Side-chain substitutions in a minibinder against a P-loop ATPase

The target was a P-loop ATPase family protein from Actinomycetes.

Target sequence: MSVPPVLYVVSFGYGHGDPPVANLVMDVRWMPNPFRTAELKDLSGRDQSVQEWVFTRLEVEGWFRSALDVVDPLIRAARERDSRAVTMAFGCQGGHDRSVAVAERYSDALRHAGYRVMTEHRDIHHRGGP

Starting sequence of the 67-residue minibinder: QRSLSSGFTEEQREMLEEFLEQLRIRLSLGLSDEDLQELVEALTGMFHYALGFFSPDNFLPFLRAFR

Modelled complex:
């Protein structure tokens, strides 16, 4: 009885340690940082206003669509090797805003497409990075 | 010059090409040719939008073989 692999989507902060063990690590430090915006600095990437702010940028939206395209080949490879999970990580400096926002939107898109997704925000409660 | 690196400096293009070659080598160990091509195309699209902020060190951990 074959069960599809679970997609683990993890956010982290490069300022809070090494990237998590993952099949794919995607650096999103190039994205504009909502922490520098007074209206958003006390929110996190779990808040819709932060997510909308990040994704208003066309380059973020374009990047995101390409990032979604990695899932099918990775899932097929995992199934062929009898792996039970594929882990995908998104990192920004603090692990609080950009990587969390991207991970939330990535997970939502994958759940909507019918994938089994578990989401973890490793560093969302850390307040030490930019 | 291939359109893959359009808009890059020469140094950025060389870094990107080396990274994509390392990716192909590692991923070909566990992927069909078609799946590898699909993954490379997706990653190349991501590079296109992230030009100038890309670090090769951030892609190396994902090259672990699937089990």
């Amino acid at each position: 009885m074959s069960v599809p692999p679970v997609l683990y989507v993890v956010s982290f902060g490069y300022g809070h340690g090494d990237p998590p063990v993952a099949n794919l690590v995607m650096d999103v430090r190039w994205m504009p940082n909502p922490f520098r915006t007074a209206e958003l600095k006390d929110l996190s990437g779990r808040d819709q206003s932060v997510q909308e702010w990040v994704f208003t940028r066309l380059e973020v939206e374009g990047w995101f669509r390409s990032a979604l395209d990695v899932v099918d080949p990775l899932i097929r490879a995992a199934r062929e090797r009898d792996s039970r999970a594929v882990t995908m990580a998104f990192g920004c400096q603090g692990g609080h805003d950009r990587s969390v926002a991207v991970a939330e939107r990535y997970s939502d898109a994958l759940r909507h497409a019918g994938y089994r997704v578990m989401t973890e925000h490793r560093d969302i409660h850390h307040r030490g990075g930019p | 010059q291939r359109s893959l690196s359009s808009g890059f400096t020469e140094e950025q293009r060389e870094m990107l090409e080396e990274f994509l070659e390392q990716l192909r080598i590692r991923l070909s160990l566990g992927l069909s040719d078609e799946d590898l091509q699909e993954l490379v195309e997706a990653l190349t699209g991501m590079f296109h939008y992230a030009l100038g902020f890309f670090s090769p060190d951030n892609f190396l951990p994902f090259l672990r073989a699937f089990r």

All structures and effects described here were computed, and none was confirmed by experiment.

In round 1, changing binder Gly30 to Ile and Glu38 to Gln improved predicted affinity. In helix 1, Ile30 rested against target Ala77 and Arg81, which glycine had only grazed. In helix 2, Gln38 gave up a salt bridge with target Arg76, but escaped the like charge of Asp72 and hydrogen-bonded to the backbone of Asp69. Either substitution could have helped, and both entered the baseline, the best design so far.

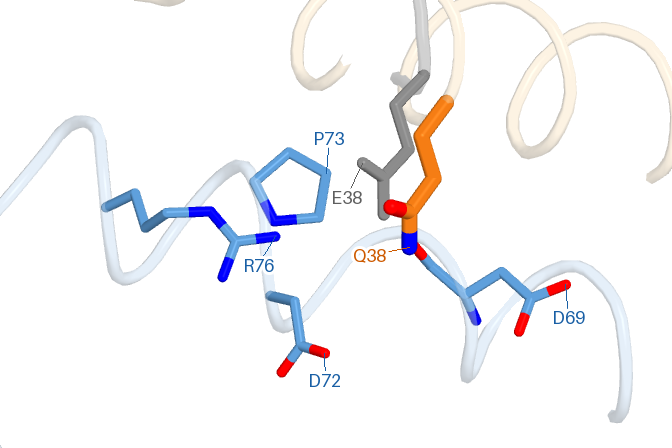
Binder Glu38 to Gln beside Asp69, Asp72, Pro73 and Arg76, with the old side chain gray, the new one orange and target residues blue. Only one of the repeated predictions is pictured each time, with dashes for its possible hydrogen bonds; the text follows the consensus of the predictions, so the two can differ.

Round 2 combined Gln38 to Glu, Phe54 to Ile and Ala65 to Gly, and in simulations the variant bound about as favorably as the baseline. Glu38 regained both its salt bridge with target Arg76 and its proximity to Asp72, effects that may have offset each other. Position 54 remained without a stable contact, and Gly65 largely withdrew from target Asn23. The baseline stood.

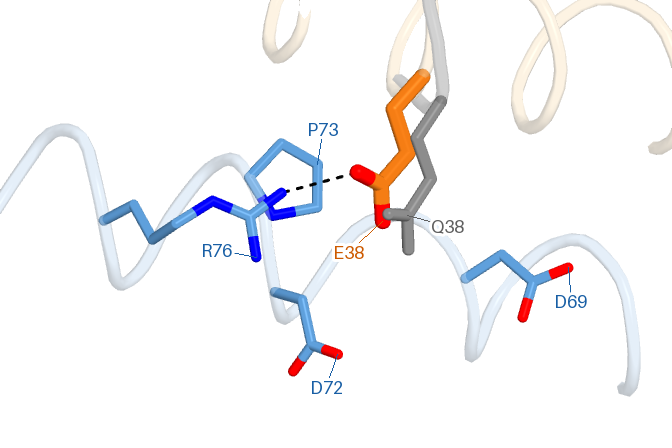
Binder Gln38 to Glu near target Asp69, Asp72, Pro73 and Arg76.

With Leu39 changed to Tyr in round 3, predicted affinity was lower. The leucine, in helix 2, had occupied a nonpolar patch formed by target Val70, Pro73 and Leu74. The variant could not be placed reliably, so its contacts offered no explanation, and leucine stayed.

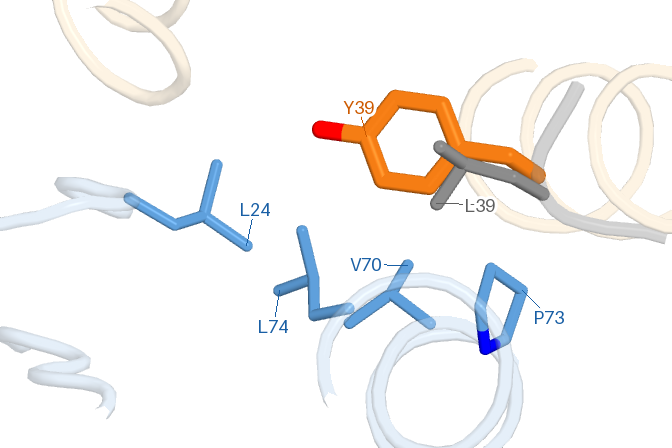
Binder Leu39 to Tyr with target Leu24, Val70, Pro73 and Leu74.

Taken on its own in round 4, Tyr49 to His appeared neutral for predicted binding. The smaller ring, in helix 2, still lay against target Gly62 and Trp63 but no longer reached Glu59. Binder Phe62 and Ala65 also lost contact with target Leu24 and Asn23, respectively. These contacts seemed to matter little, and tyrosine was retained.

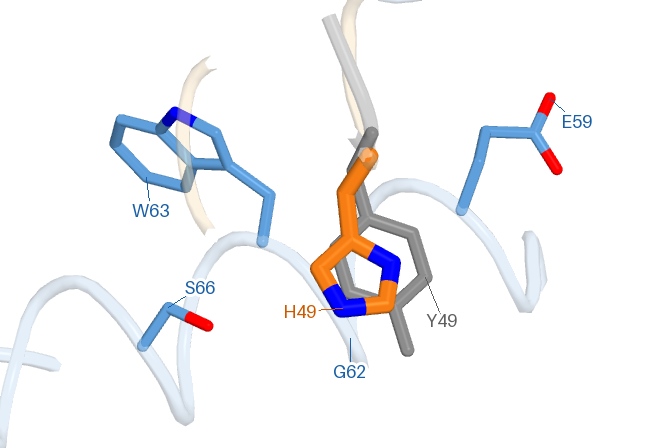
Binder Tyr49 to His with target Glu59, Gly62, Trp63 and Ser66.

In round 5, Leu39 to Asn, Gly45 to Thr and Ala65 to Val seemed to diminish modelled affinity greatly. The complex was too uncertain to interpret, and the set was discarded. A short polar amide would plausibly cover target Val70, Pro73 and Leu74 poorly, but threonine and valine, being branched near the backbone, could also have strained their helices.

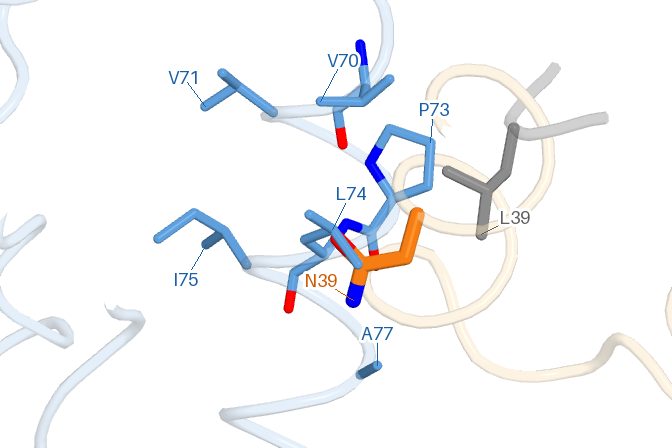
Binder Leu39 to Asn, overlaid on the earlier pose, near target Val70, Pro73 and Leu74.

Round 6 introduced Gly45 to Ser, Phe53 to Leu and Phe54 to Met, and predicted affinity improved. Ser45 hydrogen-bonded to target Ser66, which glycine had scarcely met. Phe53 had touched only target Trp30, whereas Leu53 also reached Pro32, Arg57 and Glu59. In the following loop, Met54 joined it against Trp30, where Phe54 had made no lasting contact. Flexible aliphatic chains may have fitted around the indole better than rigid rings. Although some contacts lapsed elsewhere, all three substitutions were carried forward.

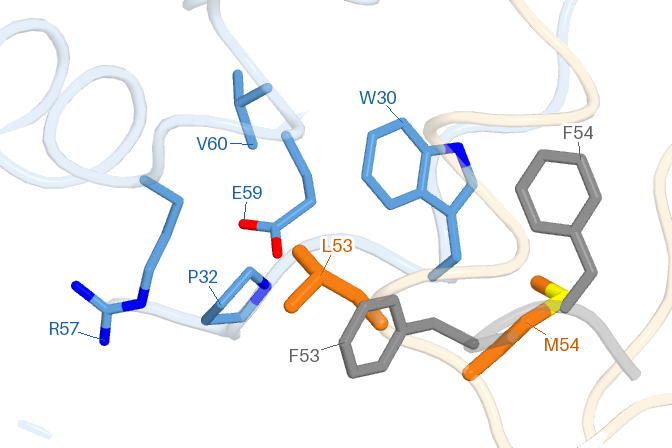
Binder Phe53 to Leu and Phe54 to Met near target Trp30, Pro32, Arg57 and Glu59, with the old binder overlaid on the new pose.

The Leu60 to Val variant of round 7 bound about as well as the baseline in simulations. Both side chains, in helix 3, only brushed target Asp27 and Arg29, so shortening the residue probably removed little of value. Leucine was kept.

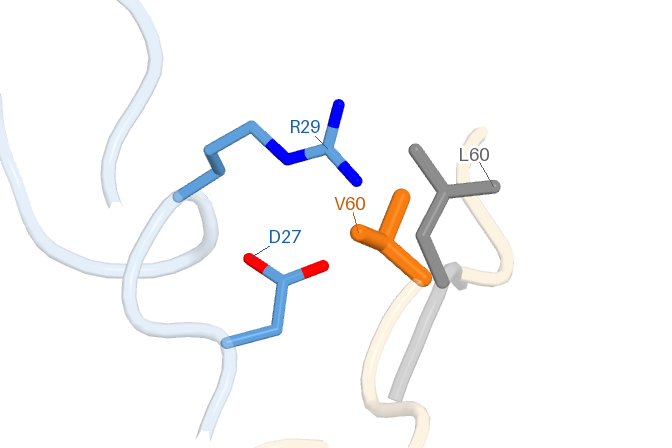
Binder Leu60 to Val near target Asp27 and Arg29.

Once Ala42 to Glu, Arg64 to Lys and Phe66 to Leu were introduced in round 8, predicted affinity was far lower. The original residues had contacted target Asp69, Val25 and Asn23, respectively. A glutamate beside Asp69 could have been repelled, but without a dependable model the loss could not be assigned to one substitution. None was adopted.

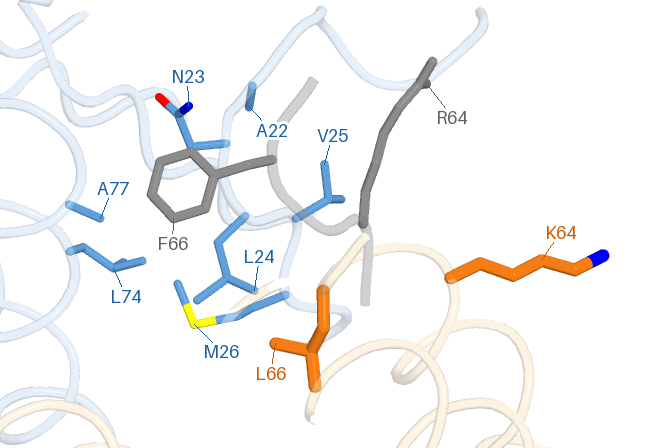
Binder Arg64 to Lys and Phe66 to Leu, overlaid on the earlier pose, near target Asn23, Leu24 and Val25.

In round 9, Ala50 to Phe with Leu60 to Trp appeared to disfavor modelled binding strongly. Ala50, in helix 2, had sat directly against target Trp30, where there may have been no room for a ring. The bulky Trp60 might equally have interfered near Asp27 and Arg29. The binder's placement was unresolved, and the baseline was unchanged.

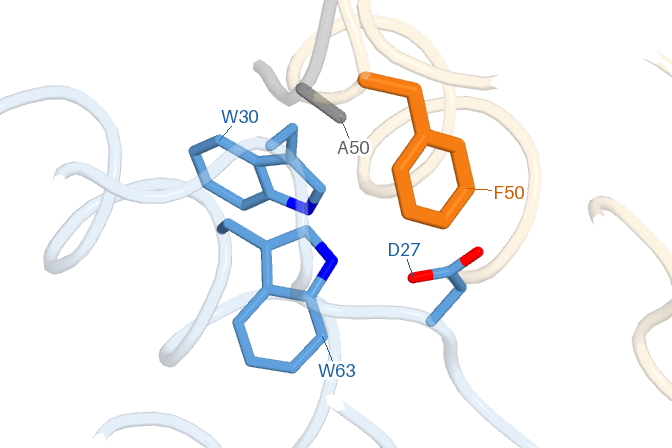
Binder Ala50 to Phe with target Asp27, Trp30 and Trp63.

Round 10 returned to Leu39 to Tyr, which now seemed to enhance predicted affinity greatly. Leucine in this baseline touched target Val70 and Pro73, while the longer tyrosine extended to Leu74 as well. Binder Arg67 also gained contact with target Val25, including a hydrogen bond between their backbones, while binder Ile30 and Leu31 left Ala77. The sequence differed from that of round 3 only at positions 45, 53 and 54, so those substitutions may have seated the binder in a way that accommodated the ring. Tyr39 joined the baseline.

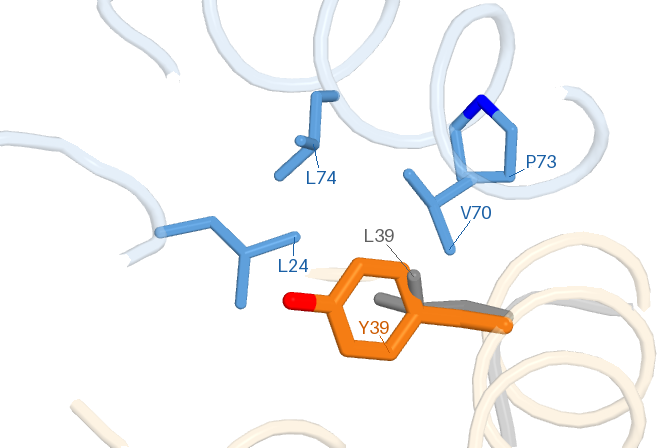
Binder Leu39 to Tyr beside target Leu24, Val70, Pro73 and Leu74.

Tyr49 to His with Leu63 to Val, in round 11, severely compromised predicted affinity. His49 again fell short of target Glu59. Binder position 63 had no persistent target contact with either residue, yet nearby Ala65 lost target Asp27, and Arg67 lost Val25 and the backbone hydrogen bond. Valine may have disturbed helix 3 from within, although its effect was not isolated. The pair was rejected.

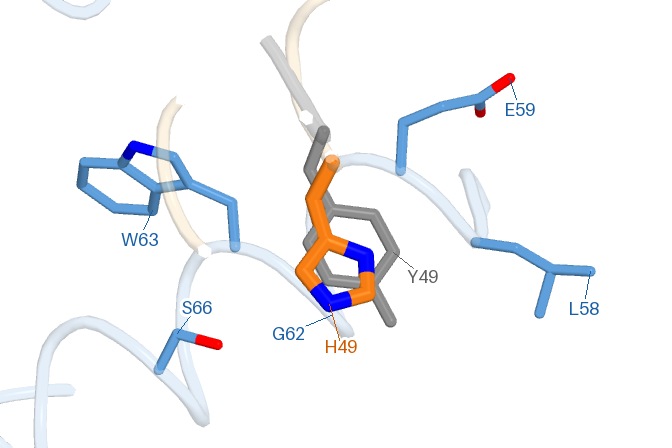
Binder Tyr49 to His with target Glu59, Gly62 and Trp63.

Round 12 tested Tyr39 to Arg, Gly52 to Ala and Ala65 to Pro, and the simulated variant bound far less favorably than the baseline. No trustworthy arrangement emerged, leaving several possible causes. Arginine would bring a charge to the nonpolar patch around target Val70, alanine would add bulk near Glu59, and proline could distort helix 3 beside Asp27. The baseline was retained.

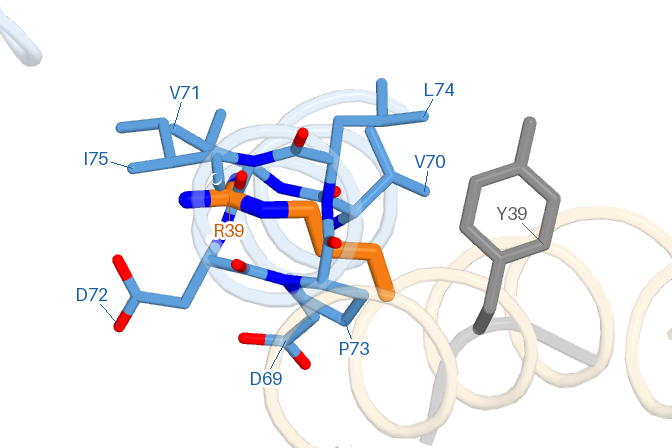
Binder Tyr39 to Arg, overlaid on the earlier pose, near target Val70, Pro73 and Leu74.

With Phe62 to Ala and Phe66 to Met in round 13, expected affinity was lower. Phe62, in helix 3, had lain against target Asp27 and Trp30, whereas alanine lost Trp30 and hardly reached Asp27. Binder Ala65 also parted from Asp27. Since Met66 preserved the contact with target Leu24, the missing ring at 62 was the more visible explanation, though an unproven one. Both phenylalanines stayed.

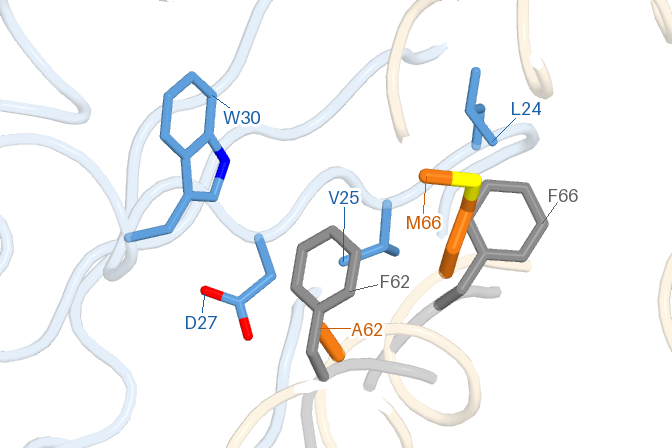
Binder Phe62 to Ala and Phe66 to Met near target Leu24, Asp27 and Trp30.

In round 14, Tyr49 to His with Phe66 to Met appeared to disfavor predicted binding. His49 kept the contacts of tyrosine, but Met66 shifted from target Leu24 to Met26, and binder Arg67 no longer rested against Val25. Met66 had now featured in two weaker variants, suggesting that phenylalanine positioned the binder's tail better. Neither substitution was kept.

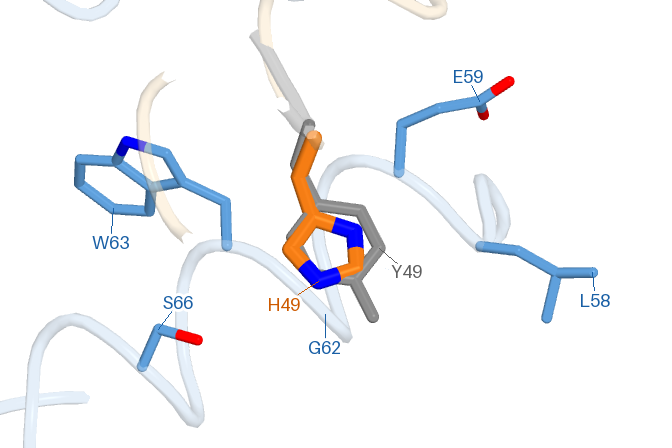
Binder Tyr49 to His near target Leu58, Glu59, Gly62 and Trp63.

Tyr49 to His with Ala65 to Ser, in round 15, seemed to leave computed affinity intact. His49 still met target Glu59, Gly62 and Trp63, and Ser65 added a hydrogen bond to target Asp27. This tolerance of histidine suggested that its partners had contributed to the losses in rounds 11 and 14. The baseline did not change.

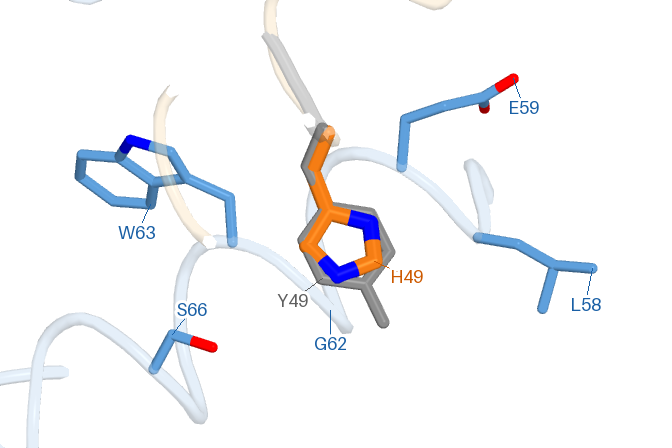
Binder Tyr49 to His beside target Glu59, Gly62, Trp63 and Ser66.

In round 16, Leu31 to Ile, Asp35 to Gln and Tyr49 to His sharply compromised predicted affinity. Leu31, in a loop, and Asp35, in helix 2, had both contacted target Pro73, and Asp35 had formed a salt bridge with Arg76. Neutral glutamine could not replace that charge pairing, a plausible cause that the ill-defined complex could not confirm. The variant was set aside.

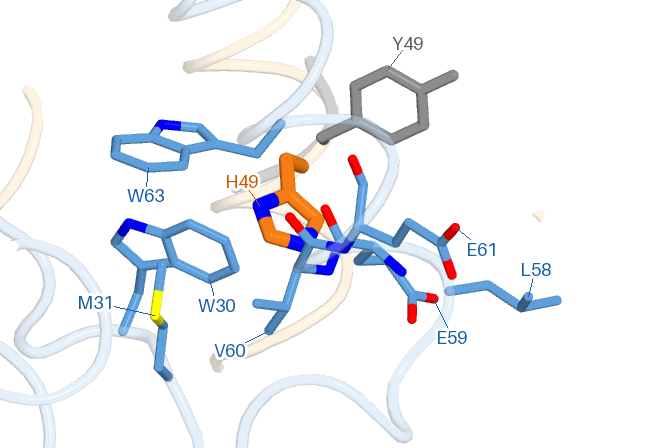
Binder Tyr49 to His, overlaid on the earlier pose, near target Trp30, Glu59 and Trp63.

The Ser45 to Ala variant of round 17 matched the baseline closely in simulated binding. Alanine lost the hydrogen bond to target Ser66 and made only glancing contact. That bond therefore seemed dispensable and was unlikely to explain the gain in round 6. Serine remained.

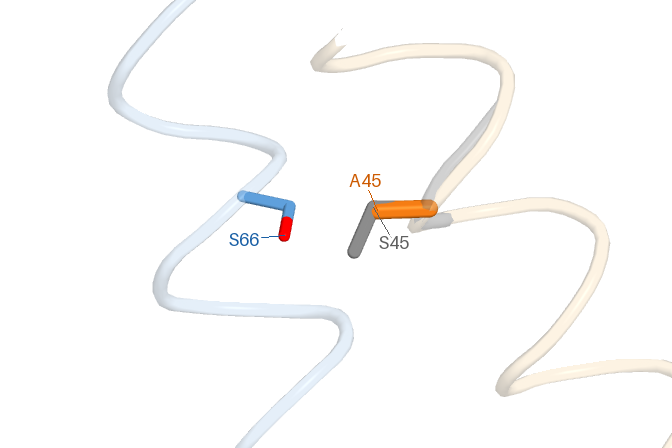
Binder Ser45 to Ala beside target Ser66.

With Ala65 to Ser alone in round 18, predicted affinity was essentially unchanged. Serine kept the contact with target Asp27 and again hydrogen-bonded to it, perhaps merely replacing bonds that both groups would otherwise make with water. Alanine was retained.

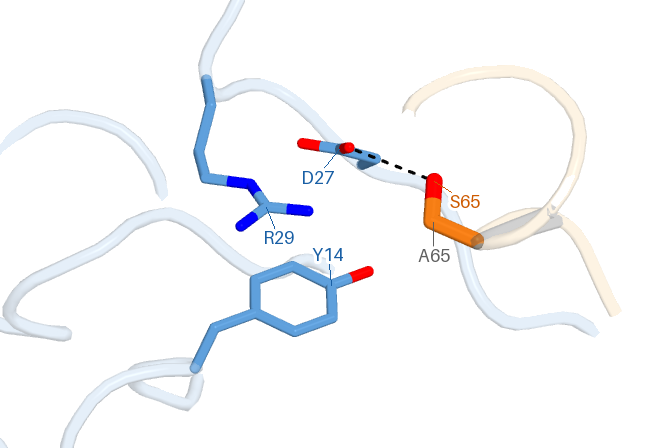
Binder Ala65 to Ser near target Tyr14, Asp27 and Arg29.

The best design overall was that of round 10, carrying Ile30, Gln38, Tyr39, Ser45, Leu53 and Met54. It had a confidently modelled interface and was predicted to bind far better than the starting design.

Final sequence: QRSLSSGFTEEQREMLEEFLEQLRIRLSLILSDEDLQQYVEALTSMFHYALGLMSPDNFLPFLRAFR

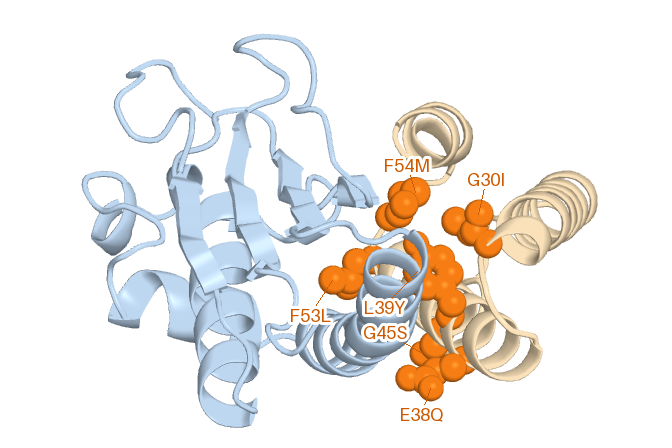
The final complex, with the target pale blue, the binder pale orange and side chains that differ from the start as orange spheres.

Overall, the predictions favored a binder whose second helix covered the target's nonpolar surface. Position 39 called for a large, uncharged side chain over target Val70, Pro73 and Leu74, with tyrosine preferred only once Ser45, Leu53 and Met54 were present. Around target Trp30, the favored combination was a small Ala50, flexible hydrophobic residues at 53 and 54, and an aromatic Phe62. Between these sites, binder Met46, which was never varied, contacted target Met26, Trp63, Ser66 and Ala67, while either tyrosine or histidine could serve at 49. At the edges, the best model paired an acidic Asp35 with target Arg76 and kept Phe66 against Leu24, with the Arg67 backbone bonded to Val25. Side-chain hydrogen bonds from positions 45 and 65 made little predicted difference.

The predictions argued against short polar or charged residues at 39, an acid at 42, large rings at 50 and 60, and removal of the charge at 35 or the rings at 62 and 66. Shortening Leu63 and placing proline in helix 3 were also suspect. These cautions all came from combined substitutions, so each remained an inference about its individual position.